A phenylalanine on one of the target's helices was the most distinctive residue of the site, a large, flat, nonpolar ring in a region that also held polar and acidic side chains. The target was a DUF2612 domain-containing protein from Flavobacteriales, possibly just one domain of it, and the binder was a helical minibinder of 87 residues. All structures were computer models of the two proteins together, and all binding outcomes were predicted from them rather than measured.

Target sequence: MEDSRKIIQDILVRKAGLKQDIFQDTKNHFERFKSHLMEEIGALRASVEDSRIRLHLEYKGEFQIQVYIGSDVLVFQMHTNVFKLPDEHPLWQTDYLKEDKSRGYFGIINIYNFLAESYLKNRSNDLGYLIGRVFVNKDEHFMVEGKGQLGFLFRDLTNSILTDPILTNIIHVSFSYALEFDLLAPPYEIVSKVTVLQMHEIEASSQMSTGKRLGFKFEAEDKDIF

Starting binder sequence: MTFRERIREAYREVREEHGLPAVSDEAVELYAHSAELLAAGINDDQARLLLNRLNQIMAEGGISDEDRFFARLSARFFEAYLEAEDR

The starting design had no reliable modelled position on the target. It served as the running best until a variant outperformed it, and each round applied one substitution to the running best of the moment.

Round 1 changed Ser34 to Leu in the binder's second helix, and the variant came out behind in the prediction. A small hydroxyl side chain gave way to a larger one unable to form hydrogen bonds. Neither version docked convincingly, so no particular contact could be blamed, and the serine stayed.

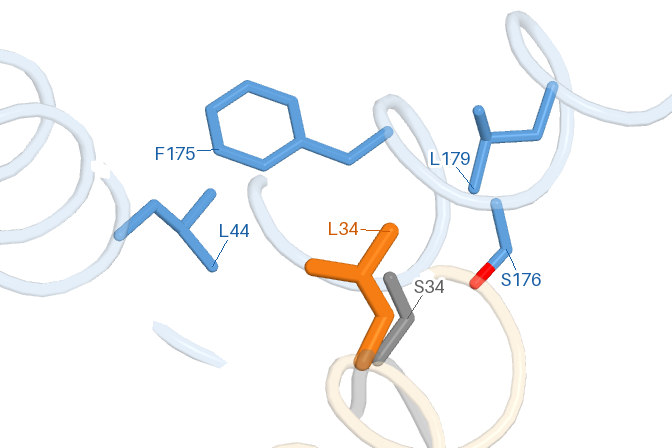
Ser34 to Leu near target Leu44, Phe175, Ser176 and Leu179, with the old binder laid onto the new pose; in the close-ups the old side chain is gray, the new one orange and the target's residues blue. Throughout, dashed lines are the polar contacts of just the one model drawn; the text counts only contacts that most of the models share.

In round 2, Ala71 to Phe in the fourth helix decreased predicted affinity. An aromatic ring offers more nonpolar surface than a methyl group but needs far more room. With the placement still uncertain, crowding was only a possible explanation.

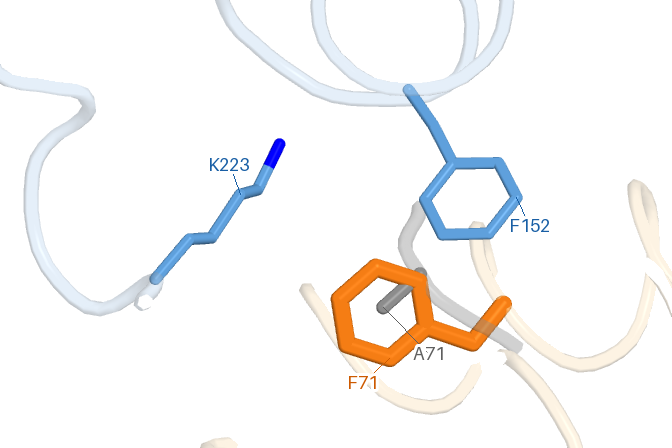
Ala71 to Phe, with target Phe152 and Lys223.

Round 3 took Leu38 to Ser in the second helix and was predicted to destabilize the complex. The substitution removed hydrophobic bulk and introduced a residue less favorable to helices. Either might have mattered, but neither model gave dependable contacts.

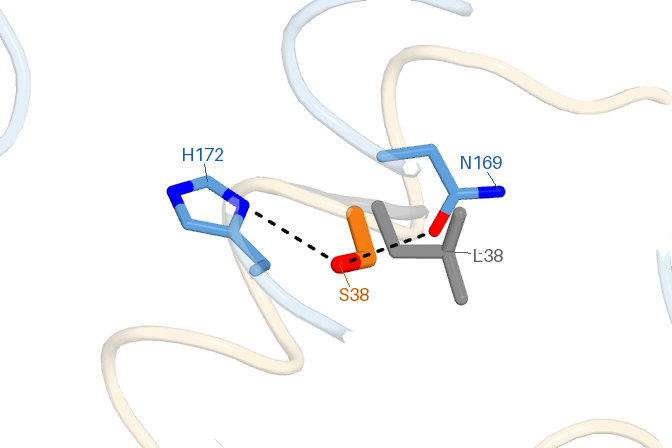
Leu38 to Ser near target Asn169 and His172, with the old binder laid onto the new pose.

With Leu73 to His in round 4, the binder was less likely to bind, by the model. A polar ring replaced an aliphatic side chain on the fourth helix. The binding mode remained unresolved, leaving the cause of the decline open.

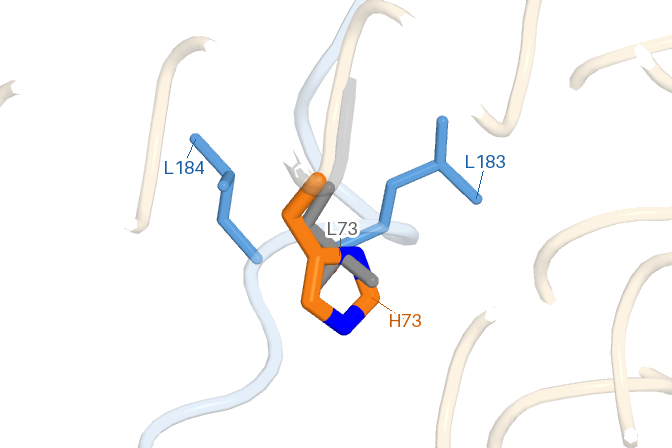
Leu73 to His near target Leu183 and Leu184, with the old binder laid onto the new pose.

Round 5, Leu49 to Arg in the third helix, left predicted affinity about where it had been. The leucine version had no defined interface, whereas the arginine formed a salt bridge with target Asp156. The charges were complementary, but an exposed ion pair competes with water and may yield little net gain. The substitution was not carried forward.

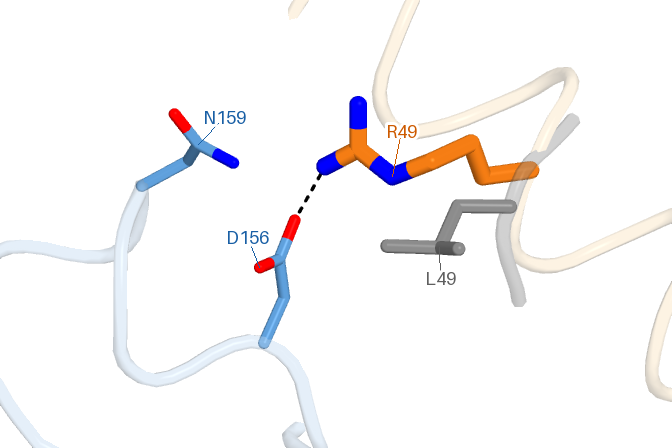
Leu49 to Arg, with target Asp156 and Asn159.

Leu50 to Val, also in the third helix, came out behind in the prediction for round 6. Valine is shorter than leucine and branches next to the backbone, which suits a helix less well. Without a trustworthy placement for either design, a folding effect could not be told from an interface effect.

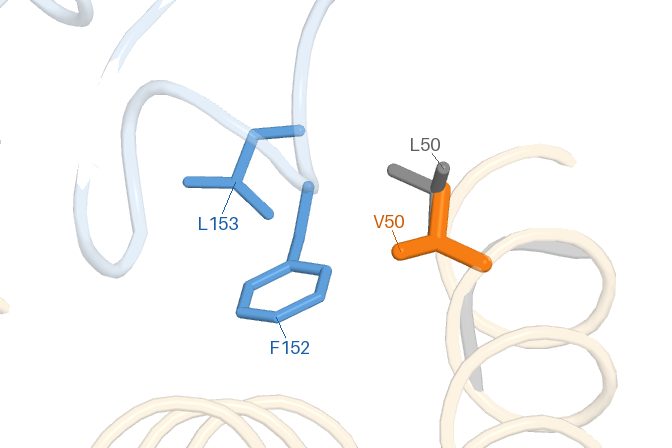
Leu50 to Val near target Phe152 and Leu153, with the old binder laid onto the new pose.

Round 7 tried Ala71 to Ile, and predicted affinity decreased. Again no clear binding mode emerged. Both an aromatic and a branched aliphatic replacement had now done worse than alanine, suggesting that this position had little room to spare.

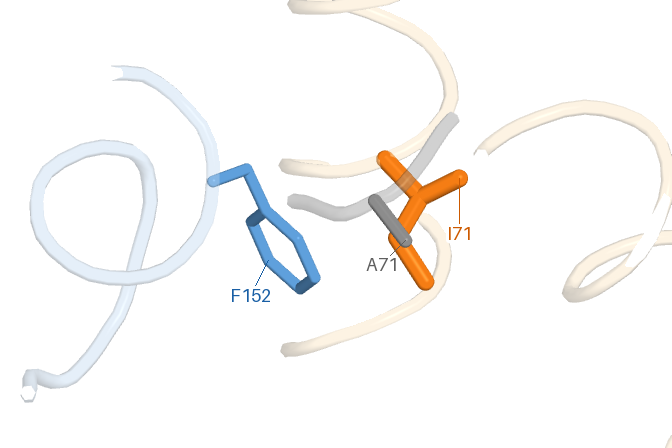
Ala71 to Ile, with target Phe152.

In round 8, Gly41 to Glu in the second helix was predicted to stabilize the complex greatly. Where the glycine design had found no convincing position, Glu41 now hydrogen-bonded to target Thr163 and lay against Thr163, Pro165 and Ile166. Glutamate plausibly suited this patch because its carboxylate could accept a hydrogen bond while its methylene groups covered nonpolar surface. Replacing a flexible glycine may also have steadied the helix. This variant became the running best.

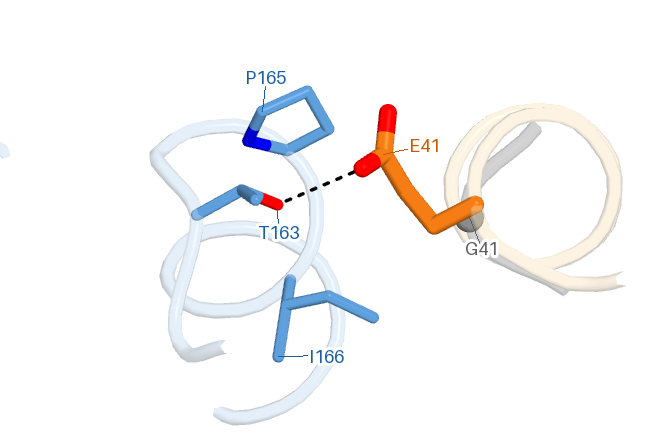
Gly41 to Glu, with target Thr163, Pro165 and Ile166.

Round 9 changed Leu54 to Ile in the third helix, and predicted affinity increased. Both isomers rested against target Phe152, so the difference was probably one of shape. Elsewhere, binder Leu38 gained contact with target Phe154 and binder Ser74 with Phe152, while binder Glu66 no longer sat close to the like-charged target Glu189. A small reseating of the helices may thus have improved packing and eased a repulsion. The design carrying Glu41 and Ile54 became the running best.

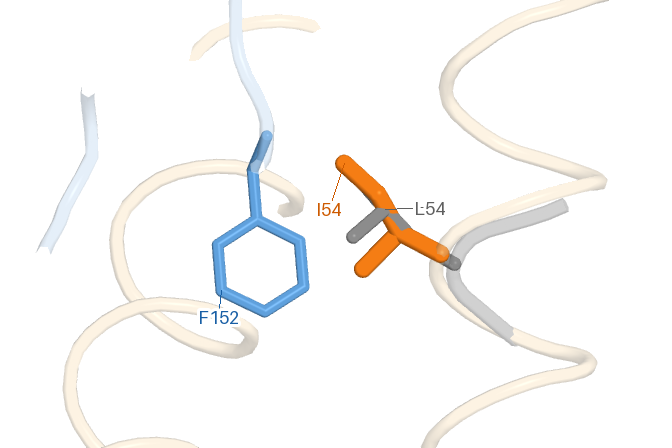
Leu54 to Ile, with target Phe152.

Leu37 to Glu, in round 10, came out far behind in the prediction. On the second helix, the leucine had covered target Pro165 and Thr168, and the glutamate gave this up for a hydrogen bond to target His172. Binder Tyr11 gained a hydrogen bond to target Glu180, and binder Leu38 met target Asn169. However, binder Ser34 lost its hydrogen bonding to Asn169, including that involving the backbone, and Glu41 lost its bond to Thr163. The charge seemed to have displaced useful nonpolar packing and unsettled its neighbors along the helix.

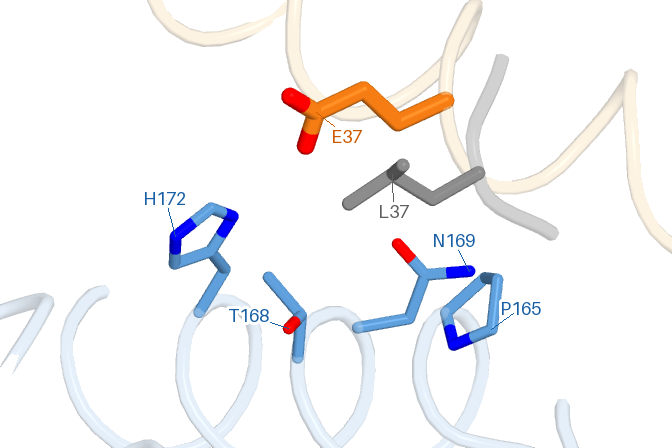
Leu37 to Glu, with target Pro165, Thr168, Asn169 and His172.

Round 11 made Tyr31 to Phe in the second helix, and the model rated the binder less likely to bind. The tyrosine had hydrogen-bonded to target Gln149, whereas the phenylalanine only grazed it. Since the side chains differ by just a hydroxyl, that hydrogen bond was the likely source of tyrosine's advantage.

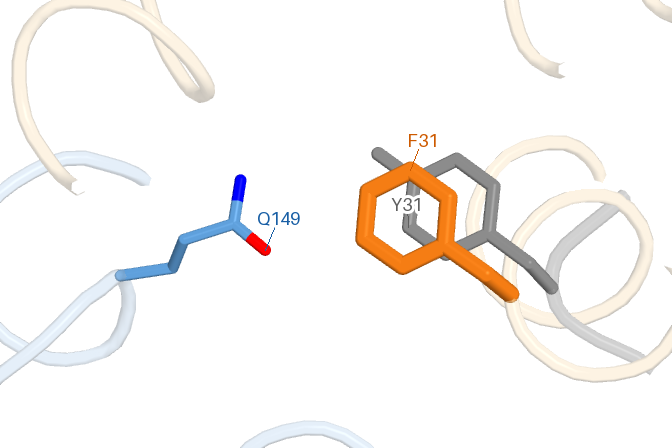
Tyr31 to Phe, with target Gln149.

In round 12, Phe70 to Glu was predicted to destabilize the complex severely. From the fourth helix, the ring had nestled among target Gly148, Phe152, Tyr177 and Phe181. With glutamate there, the binder no longer had a reliable position at all. This largely aromatic pocket appeared to be a main anchor, and a poor place to strip water from a carboxylate.

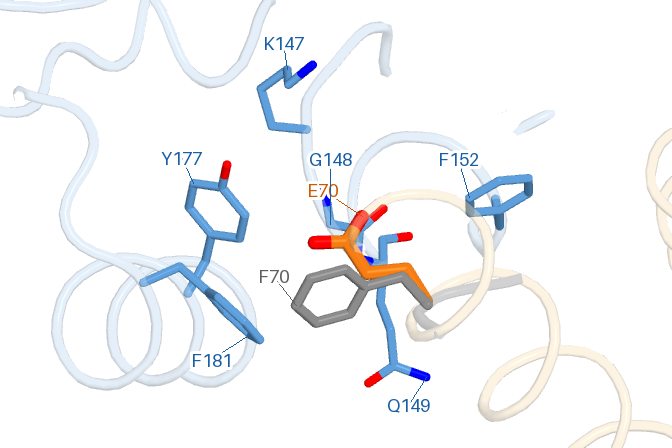
Phe70 to Glu among target Lys147, Gly148, Gln149, Phe152, Tyr177 and Phe181, with the variant laid onto the earlier design's pose.

Predicted affinity decreased sharply with Leu73 to Phe in round 13. Both residues lay against target Gln149, and the variant added packing of binder Tyr31 on Gln149 and a hydrogen bond from binder Tyr11 to target Glu180. But binder Ser34 lost its backbone hydrogen bond to target Asn169, along with its hydrogen bond and packing at His172. The bulkier ring may have shifted how the second helix met the target. Together with the earlier histidine, this suggested that rings fitted position 73 less well than leucine.

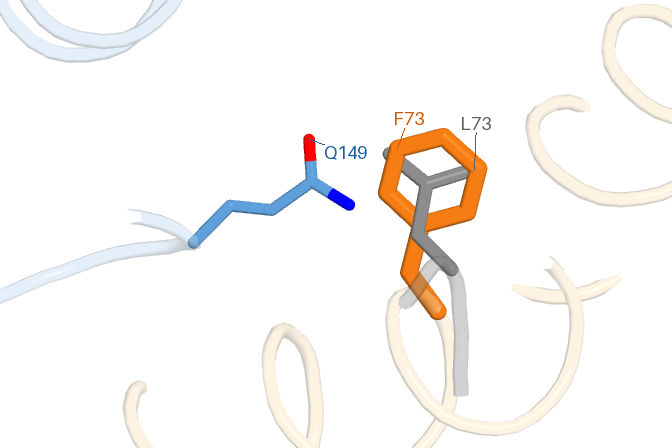
Leu73 to Phe, with target Gln149.

Round 14, Leu50 to Phe, left the variant well behind in the prediction, by a large margin. Like the leucine, the ring leaned on target Arg155 and Asp156, but binder Gln46, one helical turn away, lost its hydrogen bond to target Ser160. The extra bulk may have pushed the third helix off this loop. As valine had also fallen short, albeit in the starting design, leucine seemed the best match in size and shape.

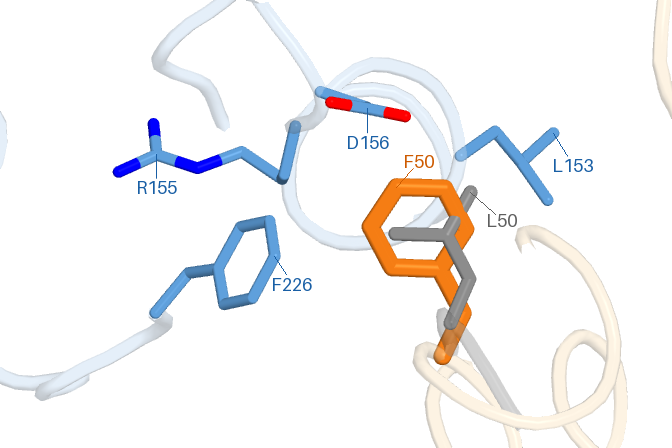
Leu50 to Phe, with target Leu153, Arg155, Asp156 and Phe226.

With Tyr31 to Ser in round 15, predicted affinity decreased. The hydrogen bond to target Gln149 disappeared, the serine made no lasting contact with the target, and binder Ser34 stopped packing against target His172. Phenylalanine had kept the ring without the hydroxyl, and serine kept a hydroxyl without the reach. The position apparently needed both.

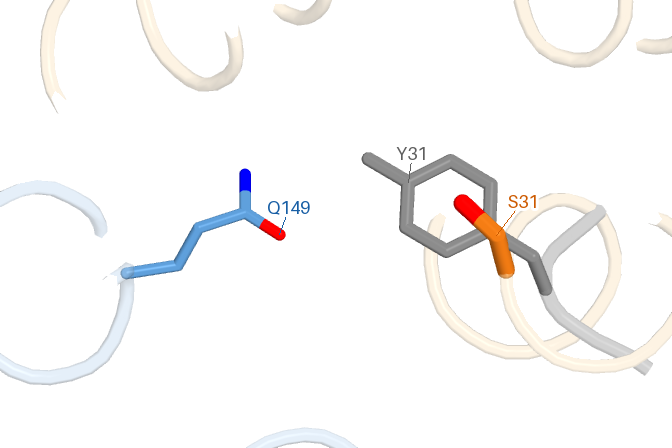
Tyr31 to Ser, with target Gln149.

Round 16 changed Leu49 to Ala and made no appreciable difference to the prediction. The leucine had only brushed target Asp156, and the alanine had no consistent partner. Alongside the neutral arginine result, this marked the position as probably peripheral. The running best kept its leucine.

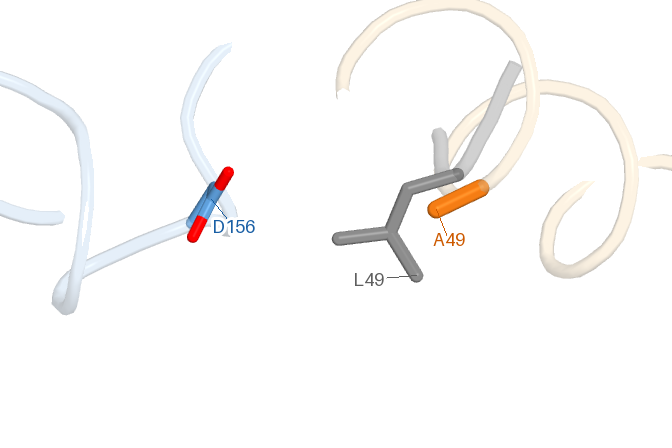
Leu49 to Ala, with target Asp156.

In round 17, Ile54 to Val was predicted to destabilize the complex. Valine still touched target Phe152, so the contacts alone did not explain the drop. It keeps isoleucine's branching but is one carbon shorter, while leucine has the same size and branches differently. Isoleucine may have needed both its length and its shape to fit the ring closely.

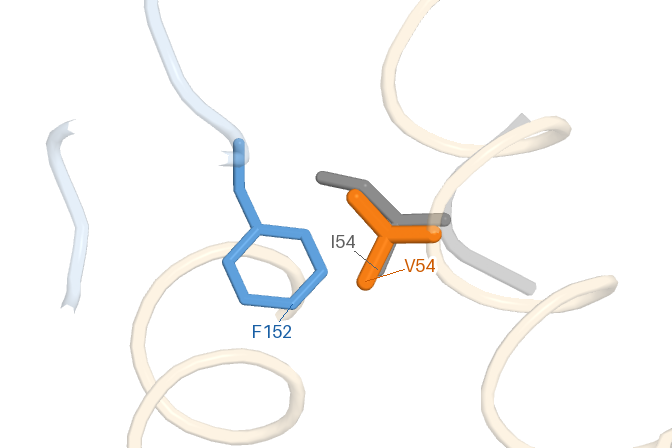
Ile54 to Val, with target Phe152.

Leu37 to Phe, in round 18, came out about level in the prediction. The ring preserved the packing on target Pro165 and Thr168 and extended it to His172, without a net benefit. Set against the glutamate result, this suggested that nonpolar character mattered more here than exact size. The substitution was not kept.

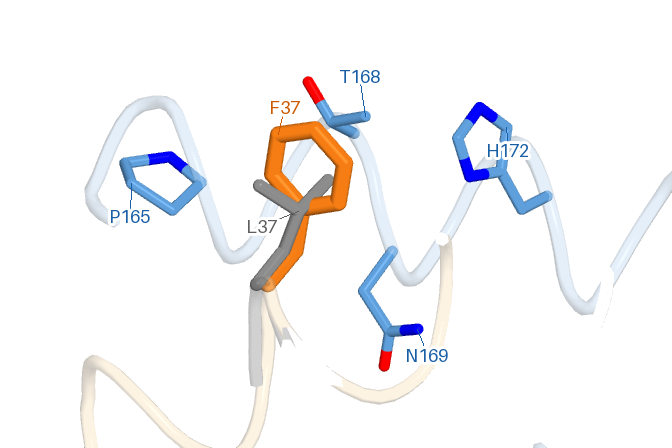
Leu37 to Phe, with target Pro165, Thr168, Asn169 and His172.

The overall best was the design from round 9, carrying Gly41 to Glu and Leu54 to Ile. It came out far ahead of the start in the prediction and had a confidently modelled interface.

Final binder sequence: MTFRERIREAYREVREEHGLPAVSDEAVELYAHSAELLAAEINDDQARLLLNRINQIMAEGGISDEDRFFARLSARFFEAYLEAEDR

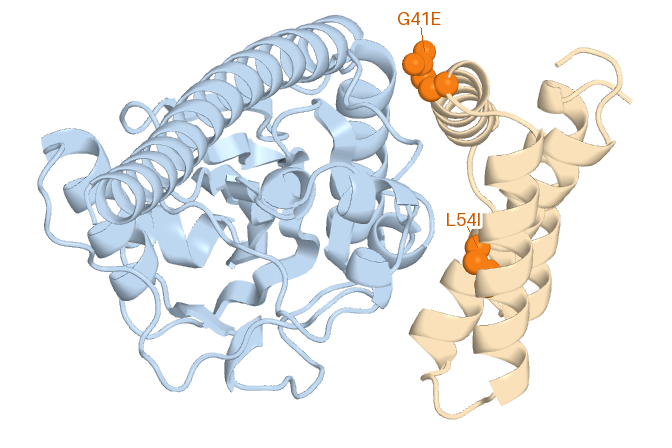
The whole final complex, with the target in pale blue, the binder in pale orange and the side chains that differ from the start as orange spheres.

What the predictions favored against this target was closely fitted nonpolar packing around its Phe152. Binder Phe70 filled the neighboring aromatic pocket, while Ile54, the small Ala71 and Ser74 also met the Phe152 ring. Binder Leu38 covered target Leu153 and Phe154, and Leu50 fitted against Arg155 and Asp156, as Leu73 did against Gln149. Position 37 accepted either leucine or phenylalanine over target Pro165 and Thr168. Binder Phe77 and Phe78 on target Leu153, and Phe69 on Phe181, extended the packing but were never varied.

Around this core, the models favored polar side chains with the reach to meet specific partners. Binder Glu41 at target Thr163 brought the largest predicted gain, and Tyr31 supplied a hydroxyl to Gln149. Binder Ser34 bonded to target Asn169 and His172, and Gln46 to Asp156, Ser160 and the backbone of Asn159; large predicted losses accompanied disruption at either residue. Binder Arg15 paired with target Glu180, and Glu66 and Ser74 hydrogen-bonded to Tyr177 and Gln149 respectively, though none of these was tested by substitution.

The predictions argued against glutamate at binder positions 37 and 70, rings at 50 and 73, valine at 50 and 54, and loss of either the hydroxyl or the reach at 31. Enlarging Ala71, putting leucine at 34 and putting serine at 38 were also disfavored, though only in designs with no settled binding mode. Position 49 tolerated the replacements tried. Overall, the models favored side chains that added to the interface while leaving the neighboring packing and hydrogen bonds intact.